Researcher: The binder covers a mostly helical surface of a phosphatase from Hahella, where aromatic and aliphatic side chains lie among charged ones near the end of the chain. It is a minibinder of 65 residues.

Target: MIELLQGDITQLDVDAIVCPAHKYLSKGRGLSAIIHDKAGPDLDKACQELSDQCPAGQAVITPGFDLPCRFIIHTVTPLWTGGDQWGGSTLSVLGDCFKNSLAIAEQNNFRSIAFPALGTGASKTPHSIVAHEALEILQPAAERFERLTICLHSAVELEEWEKVYRKFYGE

Starting binder: RARRNREALRELRRRLPRTPPEVKMVYIDVANGDASPASVRRYADDLAALRRDPRFRAIAAKYGL

Co-folded model of the target and the binder:
Amino acid sequence: MIELLQGDITQLDVDAIVCPAHKYLSKGRGLSAIIHDKAGPDLDKACQELSDQCPAGQAVITPGFDLPCRFIIHTVTPLWTGGDQWGGSTLSVLGDCFKNSLAIAEQNNFRSIAFPALGTGASKTPHSIVAHEALEILQPAAERFERLTICLHSAVELEEWEKVYRKFYGE
Amino acid sequence: RARRNREALRELRRRLPRTPPEVKMVYIDVANGDASPASVRRYADDLAALRRDPRFRAIAAKYGL
């Protein structure tokens, strides 16, 4: 069963958290900046060593460093508003972020993983659209994990995701 | 209700891929009695076009939307 949680994803003691990433894997803004700041400078070094660019929809893994999570899965979300900033993408590319992050978690035999609302920050995908896409991909996968969490920053965001969950996956 | 909504949205995505995701979501909201008047006004033209599409009409009839 998927868990919908209001909280600070950077404080979760899980095998992996998923981080919305800049295409160069450098510290961006929003949640990415917070994750990089809390993980410490060794995260920045690890990200510089991976590759010149990570395409939208792709995912890569690093250690969690100073975070309580063991690993960070970095994925680049598409721009919702027509593709004129940060390589804009379709809904399918957002889905790839979830799928490729899950694939990494499964390849590493992780038992627990936490996702934020990928695409709702700087990439500006509406929460209702992200929630439906995420749940379509993550709900079937949840039984393969001891804990699969979607961690939302605010109560308003949690309420939005709970409404989508009830509408499409409720009883 | 939730299964109906899930199956309908999957079929809408498959058969009407060019219809914006927002329009499909607002239509499901209307069918469930959950749509805000602002969202209906914002997408009024898109909803009207959707309702005229034979593929949509078939899906709406199939799922009782």

How does it sit on that surface?

Modeller: All structures and binding outcomes here are computed, not measured. Residues numbered up to 65 are the binder's, and higher numbers are the target's. In the binder's first helix, A2, N5, R6 and L9 gather around target F168, while R10 and R13 form salt bridges with E136 and E133. In the second, P21 rests on L91 and I129, M25 and I28 also touch F168, and D29 pairs with K167.

Researcher: Taking that design as the running best, what does N5D+R10E do?

Modeller: Predicted binding is much weaker, and no reliable pose emerges. N5 hydrogen-bonded to the backbone of target K167, and R10 paired with E136. Aspartate lacks the amide donor and glutamate would face a like charge, so either swap could be responsible.

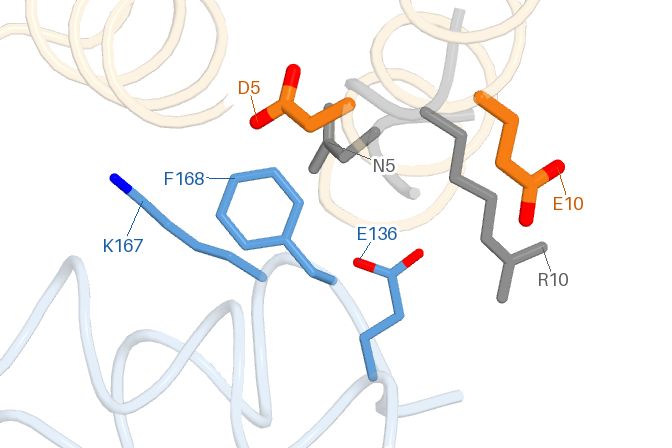
N5D+R10E near target E136, K167 and F168, with old side chains gray, new ones orange and target residues blue. Each close-up shows one of several predicted models, with close polar atoms joined by dashes; the description keeps to bonds found in a majority of the models.

Researcher: What about K24A+V30I+Y63H?

Modeller: This is a far better predicted binder and becomes the running best. None of the old side chains had a steady target contact, but A24, in the second helix, now lies against W86 on a target loop. L9 and L12 also meet W86, and L9 gains a backbone hydrogen bond to it, while A2, N5 and M25 lose some packing. Removing the long lysine may make room for the tryptophan, though I30 and H63, both still out of contact, could contribute indirectly.

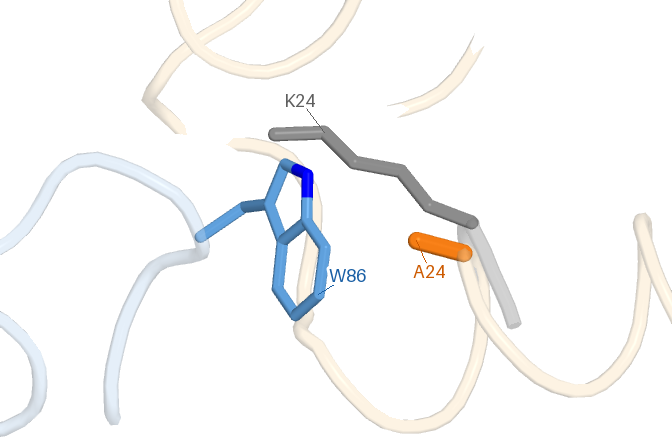
K24A beside target W86.

Researcher: On that new background, how does A2R+R6M+P21L fare?

Modeller: It is predicted to destabilize the complex severely, leaving the pose uncertain. In the running best, A2 and R6 lie against target F168 and Y169, and R6 hydrogen-bonds to the F168 backbone. P21 nestles among W80, D84, Q85, W86, L91 and I129. Both ends of the interface change at once, so the cause is unclear.

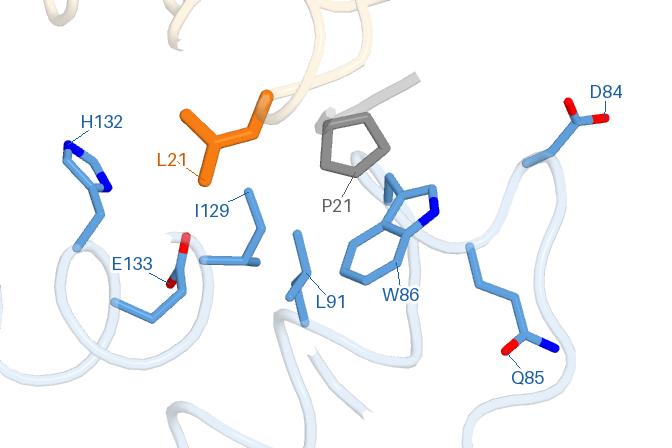
P21L among target D84, Q85, W86, L91 and I129.

Researcher: And R13V+P21S?

Modeller: The pair is expected to hurt badly, and the binder has no dependable placement. R13 bridged to target E133, lay along W86 and G87, and hydrogen-bonded to the W86 backbone. Valine has neither that reach nor that charge, while serine puts a polar group where proline met nonpolar surfaces.

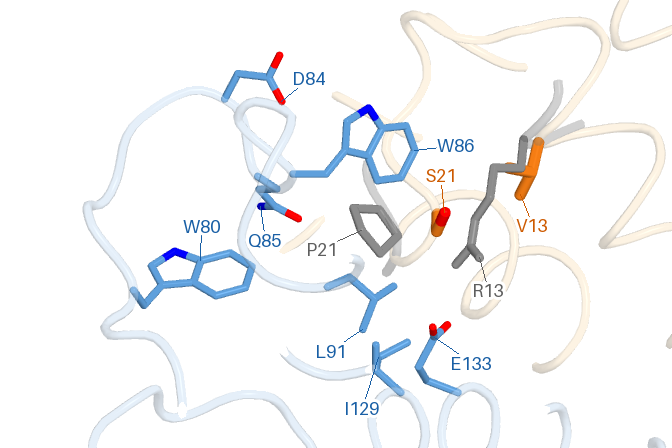
R13V+P21S near target W80, W86, L91 and E133.

Researcher: What comes of R18I+P21A+D29Y?

Modeller: A much poorer predicted binder, with no trustworthy pose. R18, in the binder loop between the first two helices, leaned on target Q85. Alanine removes the proline ring at 21, and tyrosine cannot keep D29's salt bridge to K167. Any of these could matter.

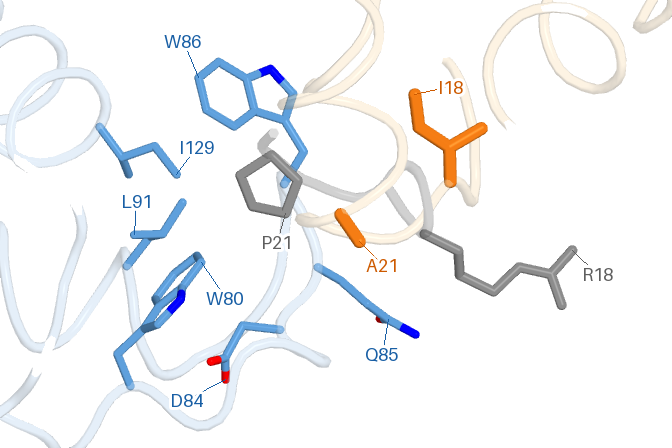
R18I+P21A laid onto the earlier design's pose, near target Q85, W86 and L91.

Researcher: How about R10Y+M25L?

Modeller: These swaps are predicted to diminish binding sharply, and the complex is left unresolved. Tyrosine gives up R10's charge pairing with target E136. M25 lay against S128, H132 and F168, where a branched leucine may fit less easily than a flexible methionine.

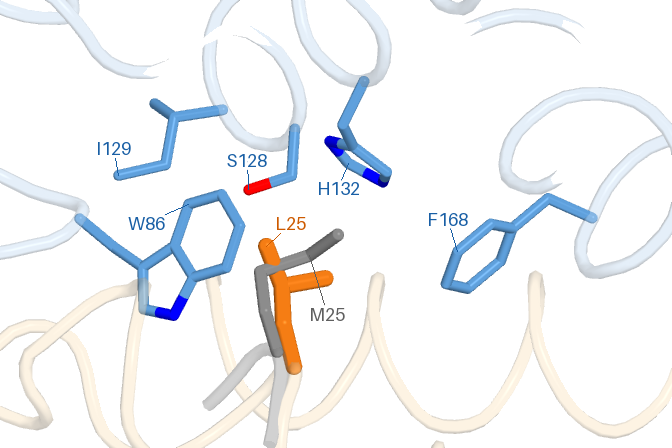
M25L near target S128, H132 and F168.

Researcher: What happens with R13S+R18M?

Modeller: Predicted binding is far weaker, with no convincing arrangement of the chains. Both arginines touched the target loop, R13 at W86 and G87, and R18 at Q85. Methionine retains some length, but serine is too short to span from W86 to E133, which may be the larger loss.

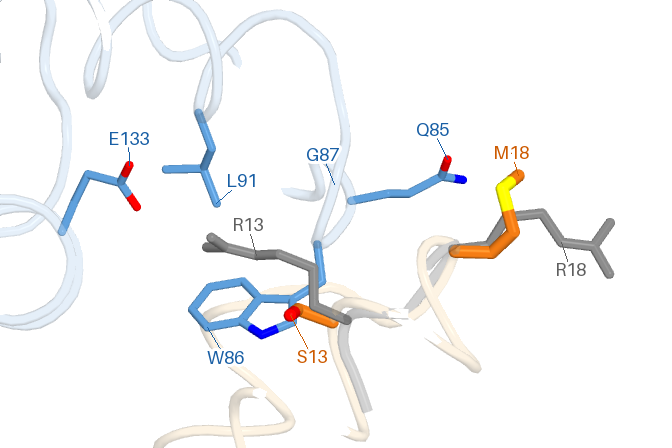
R13S+R18M near target Q85, W86, G87 and E133.

Researcher: And the trial with A2L+P21V?

Modeller: It is expected to hurt a great deal, and yields no credible pose. Both swaps stay nonpolar, A2 having faced target F168 and Y169, and P21 the cluster around W86 and L91. That suggests shape or backbone geometry matters at one or both sites, beyond hydrophobicity.

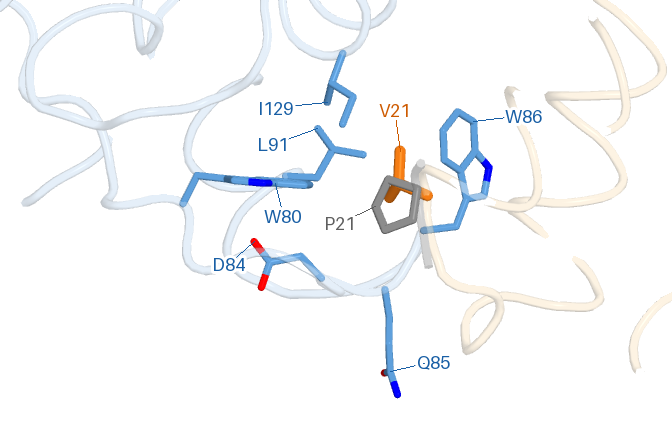
P21V among target W80, W86, L91 and I129.

Researcher: What does P17E+P21I+A24I give?

Modeller: The variant is a much poorer predicted binder, though it has a pose to inspect. P17 made backbone hydrogen bonds with target W86 and G87, whereas E17 only grazes the loop. I21 keeps L91 and I129 and gains a backbone bond to D84, but loses the packing against W80 through W86. I24 still touches W86. P20 and E22 pick up G83, while L9 and R13 lose their hydrogen bonds to W86 and L12 loses contact with it. The target loop appears to sit differently, with the new contacts a poor exchange for the old.

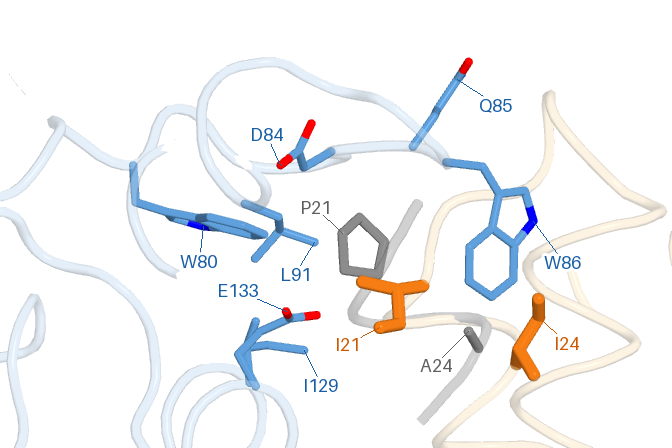
P21I+A24I near target D84, W86, L91 and I129.

Researcher: How does R1Y+A2Y compare?

Modeller: It is predicted to destabilize the complex greatly, and no pose is well supported. At the binder's tip, R1 only brushed target K167, while A2 sat against F168 and Y169. Large rings might crowd that spot, but the old contacts alone do not explain so big a drop.

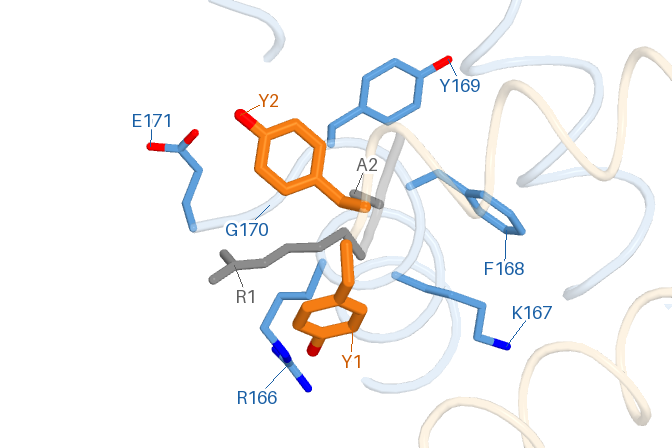
R1Y+A2Y beside target K167, F168, Y169 and G170.

Researcher: What is the outcome for R13M+P21Y?

Modeller: Predicted binding is again much weaker, without a reliable pose. Methionine could mimic the stem of R13, but not its salt bridge to target E133 or its side-chain hydrogen bonding. Tyrosine also asks for much more room than proline beside W80 and L91.

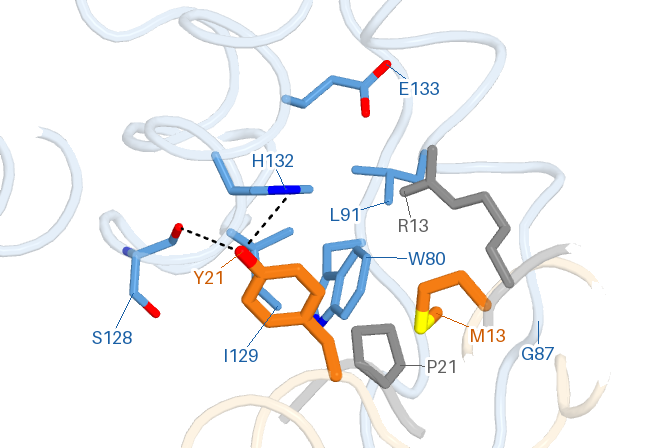
R13M+P21Y near target W80, L91, I129 and E133.

Researcher: And L9W+T19M?

Modeller: This is a poorer predicted binder, though the drop is less severe. W9 keeps leucine's packing on target W86, H132 and F168 and adds a hydrogen bond to H132, but the backbone bond to W86 goes. M19, in the binder loop, touches W86 without T19's backbone bond, and R13 loses its hydrogen bond there too. Extra packing by A2 and M25 apparently does not make up for the looser hold on the target loop.

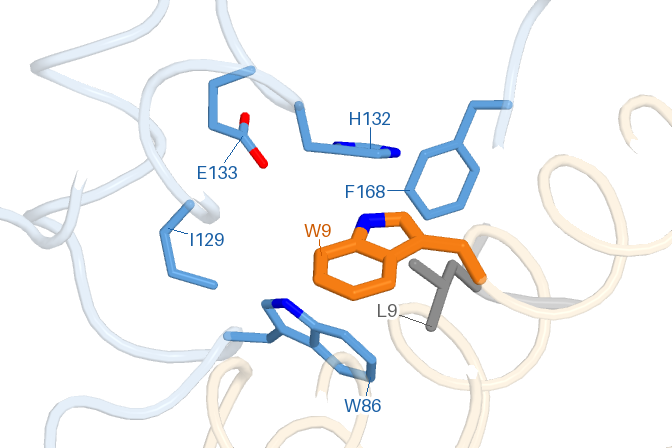
L9W among target W86, H132 and F168.

Researcher: What does N32D+D45G do?

Modeller: It is predicted to boost binding, and both swaps join the running best. N32, in the second helix, hardly reached target K167, but D32 forms a salt bridge with it. Nearby D34 now does so too, adding to D29, and P17 gains packing on G87. More negative charge around the lysine is a plausible reason. Position 45, in the third helix, has no steady target contact before or after, but an indirect effect cannot be excluded.

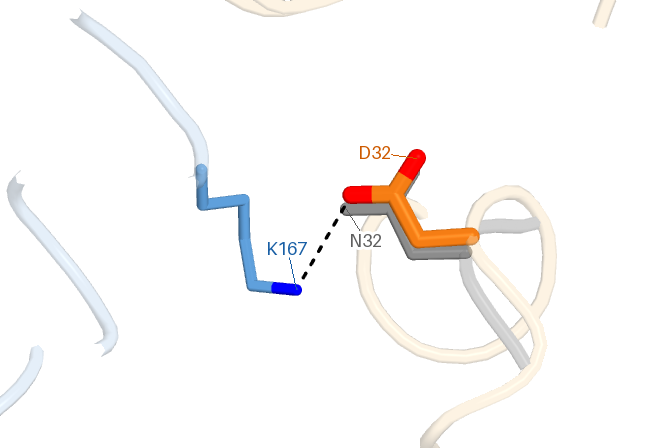
N32D beside target K167.

Researcher: From there, what about R6Y+P21A+D34N?

Modeller: The combination is expected to hurt heavily, and the placement becomes unreliable. It replaces the arginine that bonded to the target's F168 backbone, trims the proline beside W86, and neutralizes D34, a partner of K167. Their separate costs are unknown.

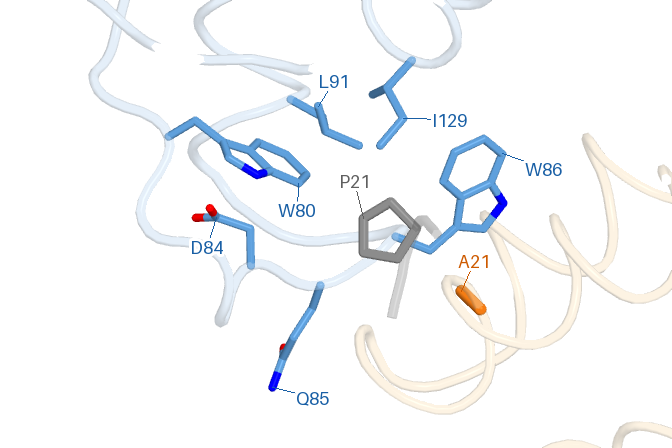
P21A laid onto the earlier design's pose, near target W80, W86, L91 and I129.

Researcher: And R6M+R13Y?

Modeller: Predicted binding is far weaker, with no dependable pose. R6 and R13 each combined packing with a hydrogen bond to the target backbone, at F168 and W86 respectively. Methionine and tyrosine offer packing surface, but neither reproduces arginine's charged, hydrogen-bonding tip, and the E133 salt bridge cannot form.

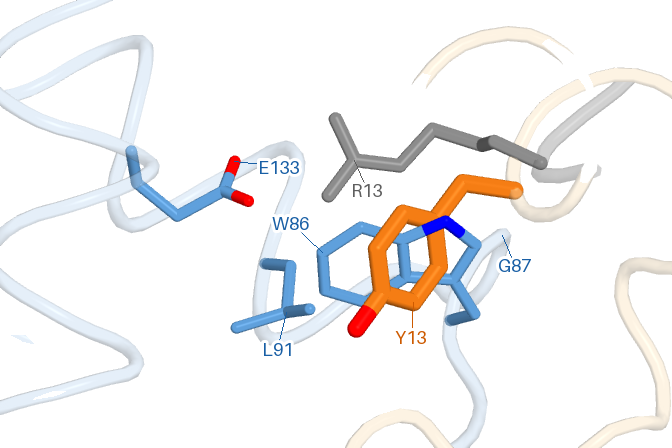
R13Y laid onto the earlier design's pose, near target W86, G87 and E133.

Researcher: How does R6L+E22W turn out?

Modeller: It is predicted to diminish binding greatly. L6 still lies on target F168 and Y169 but makes no hydrogen bond to F168. In the second helix, W22 keeps glutamate's contact with I129 and adds W80 and D84. Meanwhile A2 leaves Y169, and L9 and R13 lose their hydrogen bonds to W86. Here too, added packing seems not to pay for lost hydrogen bonds.

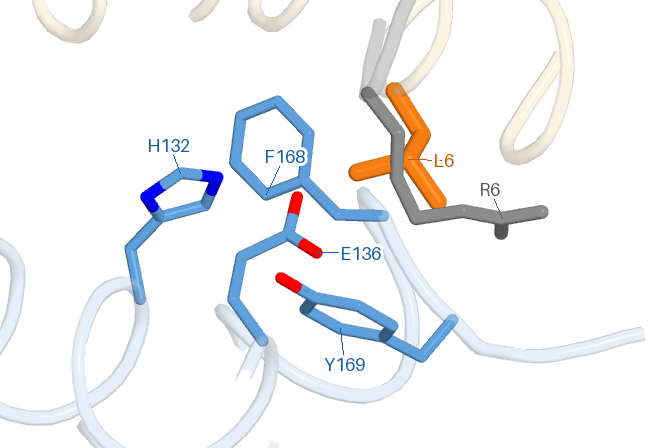
R6L near target H132, E136, F168 and Y169.

Researcher: What about P17K+P21D+D29K?

Modeller: This variant is a far poorer predicted binder, and its pose is undetermined. P17 lay along target W86 and G87, and lysine would probably loosen that binder loop. D21 would bring negative charge near D84 and the nonpolar L91 and I129, while K29 would confront K167 with a like charge.

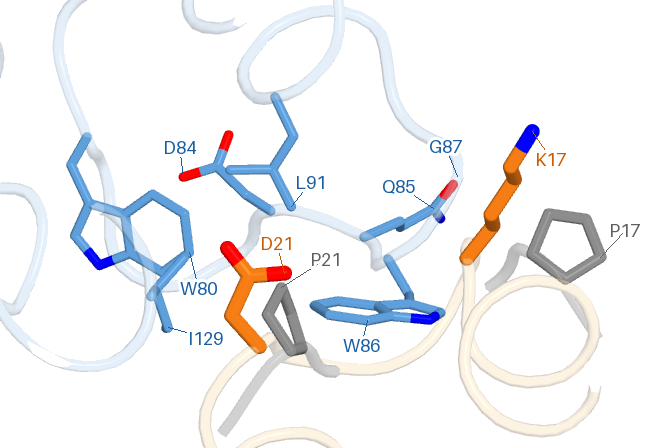
P17K+P21D laid onto the earlier design's pose, near target D84, W86, G87 and L91.

Researcher: What is the effect of R10G+R18G?

Modeller: The pair is predicted to destabilize the complex substantially. G10 loses the salt bridge to target E136, and G18 scarcely meets Q85. R13 picks up E136 and E22 reaches W80, but R13 and P17 slip off G87, and M25 off H132. Besides removing side chains, the glycines may make the helix and loop too flexible.

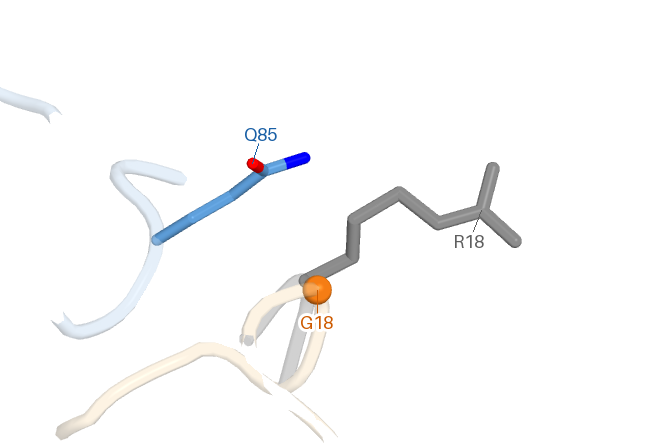
R18G beside target Q85.

Researcher: And A8V+V26L?

Modeller: These swaps are expected to help, and they give a new running best. Neither position 8 in the first helix nor 26 in the second has a steady target contact, before or after, so the contacts do not explain the gain. The larger side chains might influence the binder's own fold.

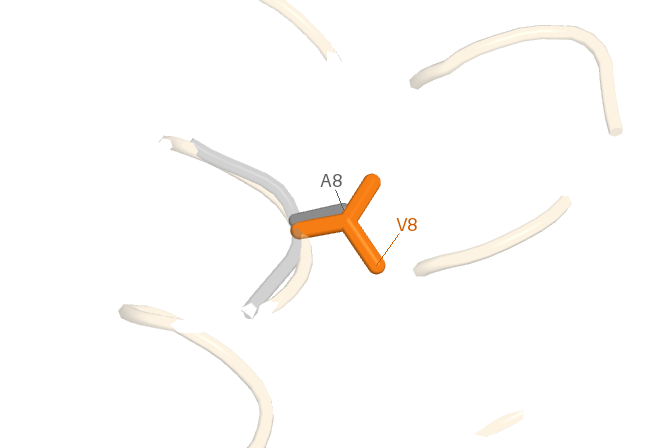
A8V, with no target residue close enough to be drawn.

Researcher: Which design comes out best overall?

Modeller: That one, carrying A8V+K24A+V26L+V30I+N32D+D45G+Y63H. It is a far better predicted binder than the starting design, and its interface is modelled with confidence.

Final binder: RARRNREVLRELRRRLPRTPPEVAMLYIDIADGDASPASVRRYAGDLAALRRDPRFRAIAAKHGL

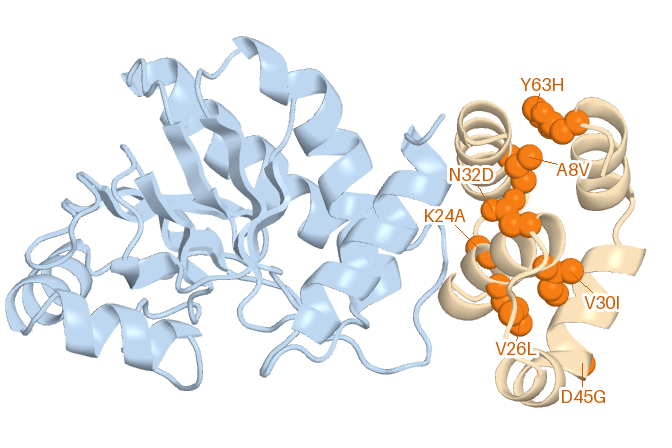
The whole final complex, with the target pale blue, the binder pale orange and side chains that differ from the start as orange spheres.

Researcher: So what does this target want from a binder?

Modeller: The predictions favor a close fit around target W86. That means a small alanine at binder position 24, leucines at 9 and 12, proline at 21 reaching across to L91 and I129, and P17 and T19 pairing their backbone with the target loop. Around target F168, they favor compact A2, nonpolar L9, M25 and I28, and hydrogen bonds from N5 and R6 to the target backbone.

They also favor matched charges: arginines at 10 and 13 for target E136 and E133, and aspartates at 29, 32 and 34 around K167. Every trial replacing R6, R10, R13 or P21 gives much weaker predicted binding, although swaps always come in groups, so no single effect is isolated. On that evidence, avoid reversing those charges, replacing the prolines at 17 and 21, or adding bulk at the expense of hydrogen bonds to the backbone of W86 and F168.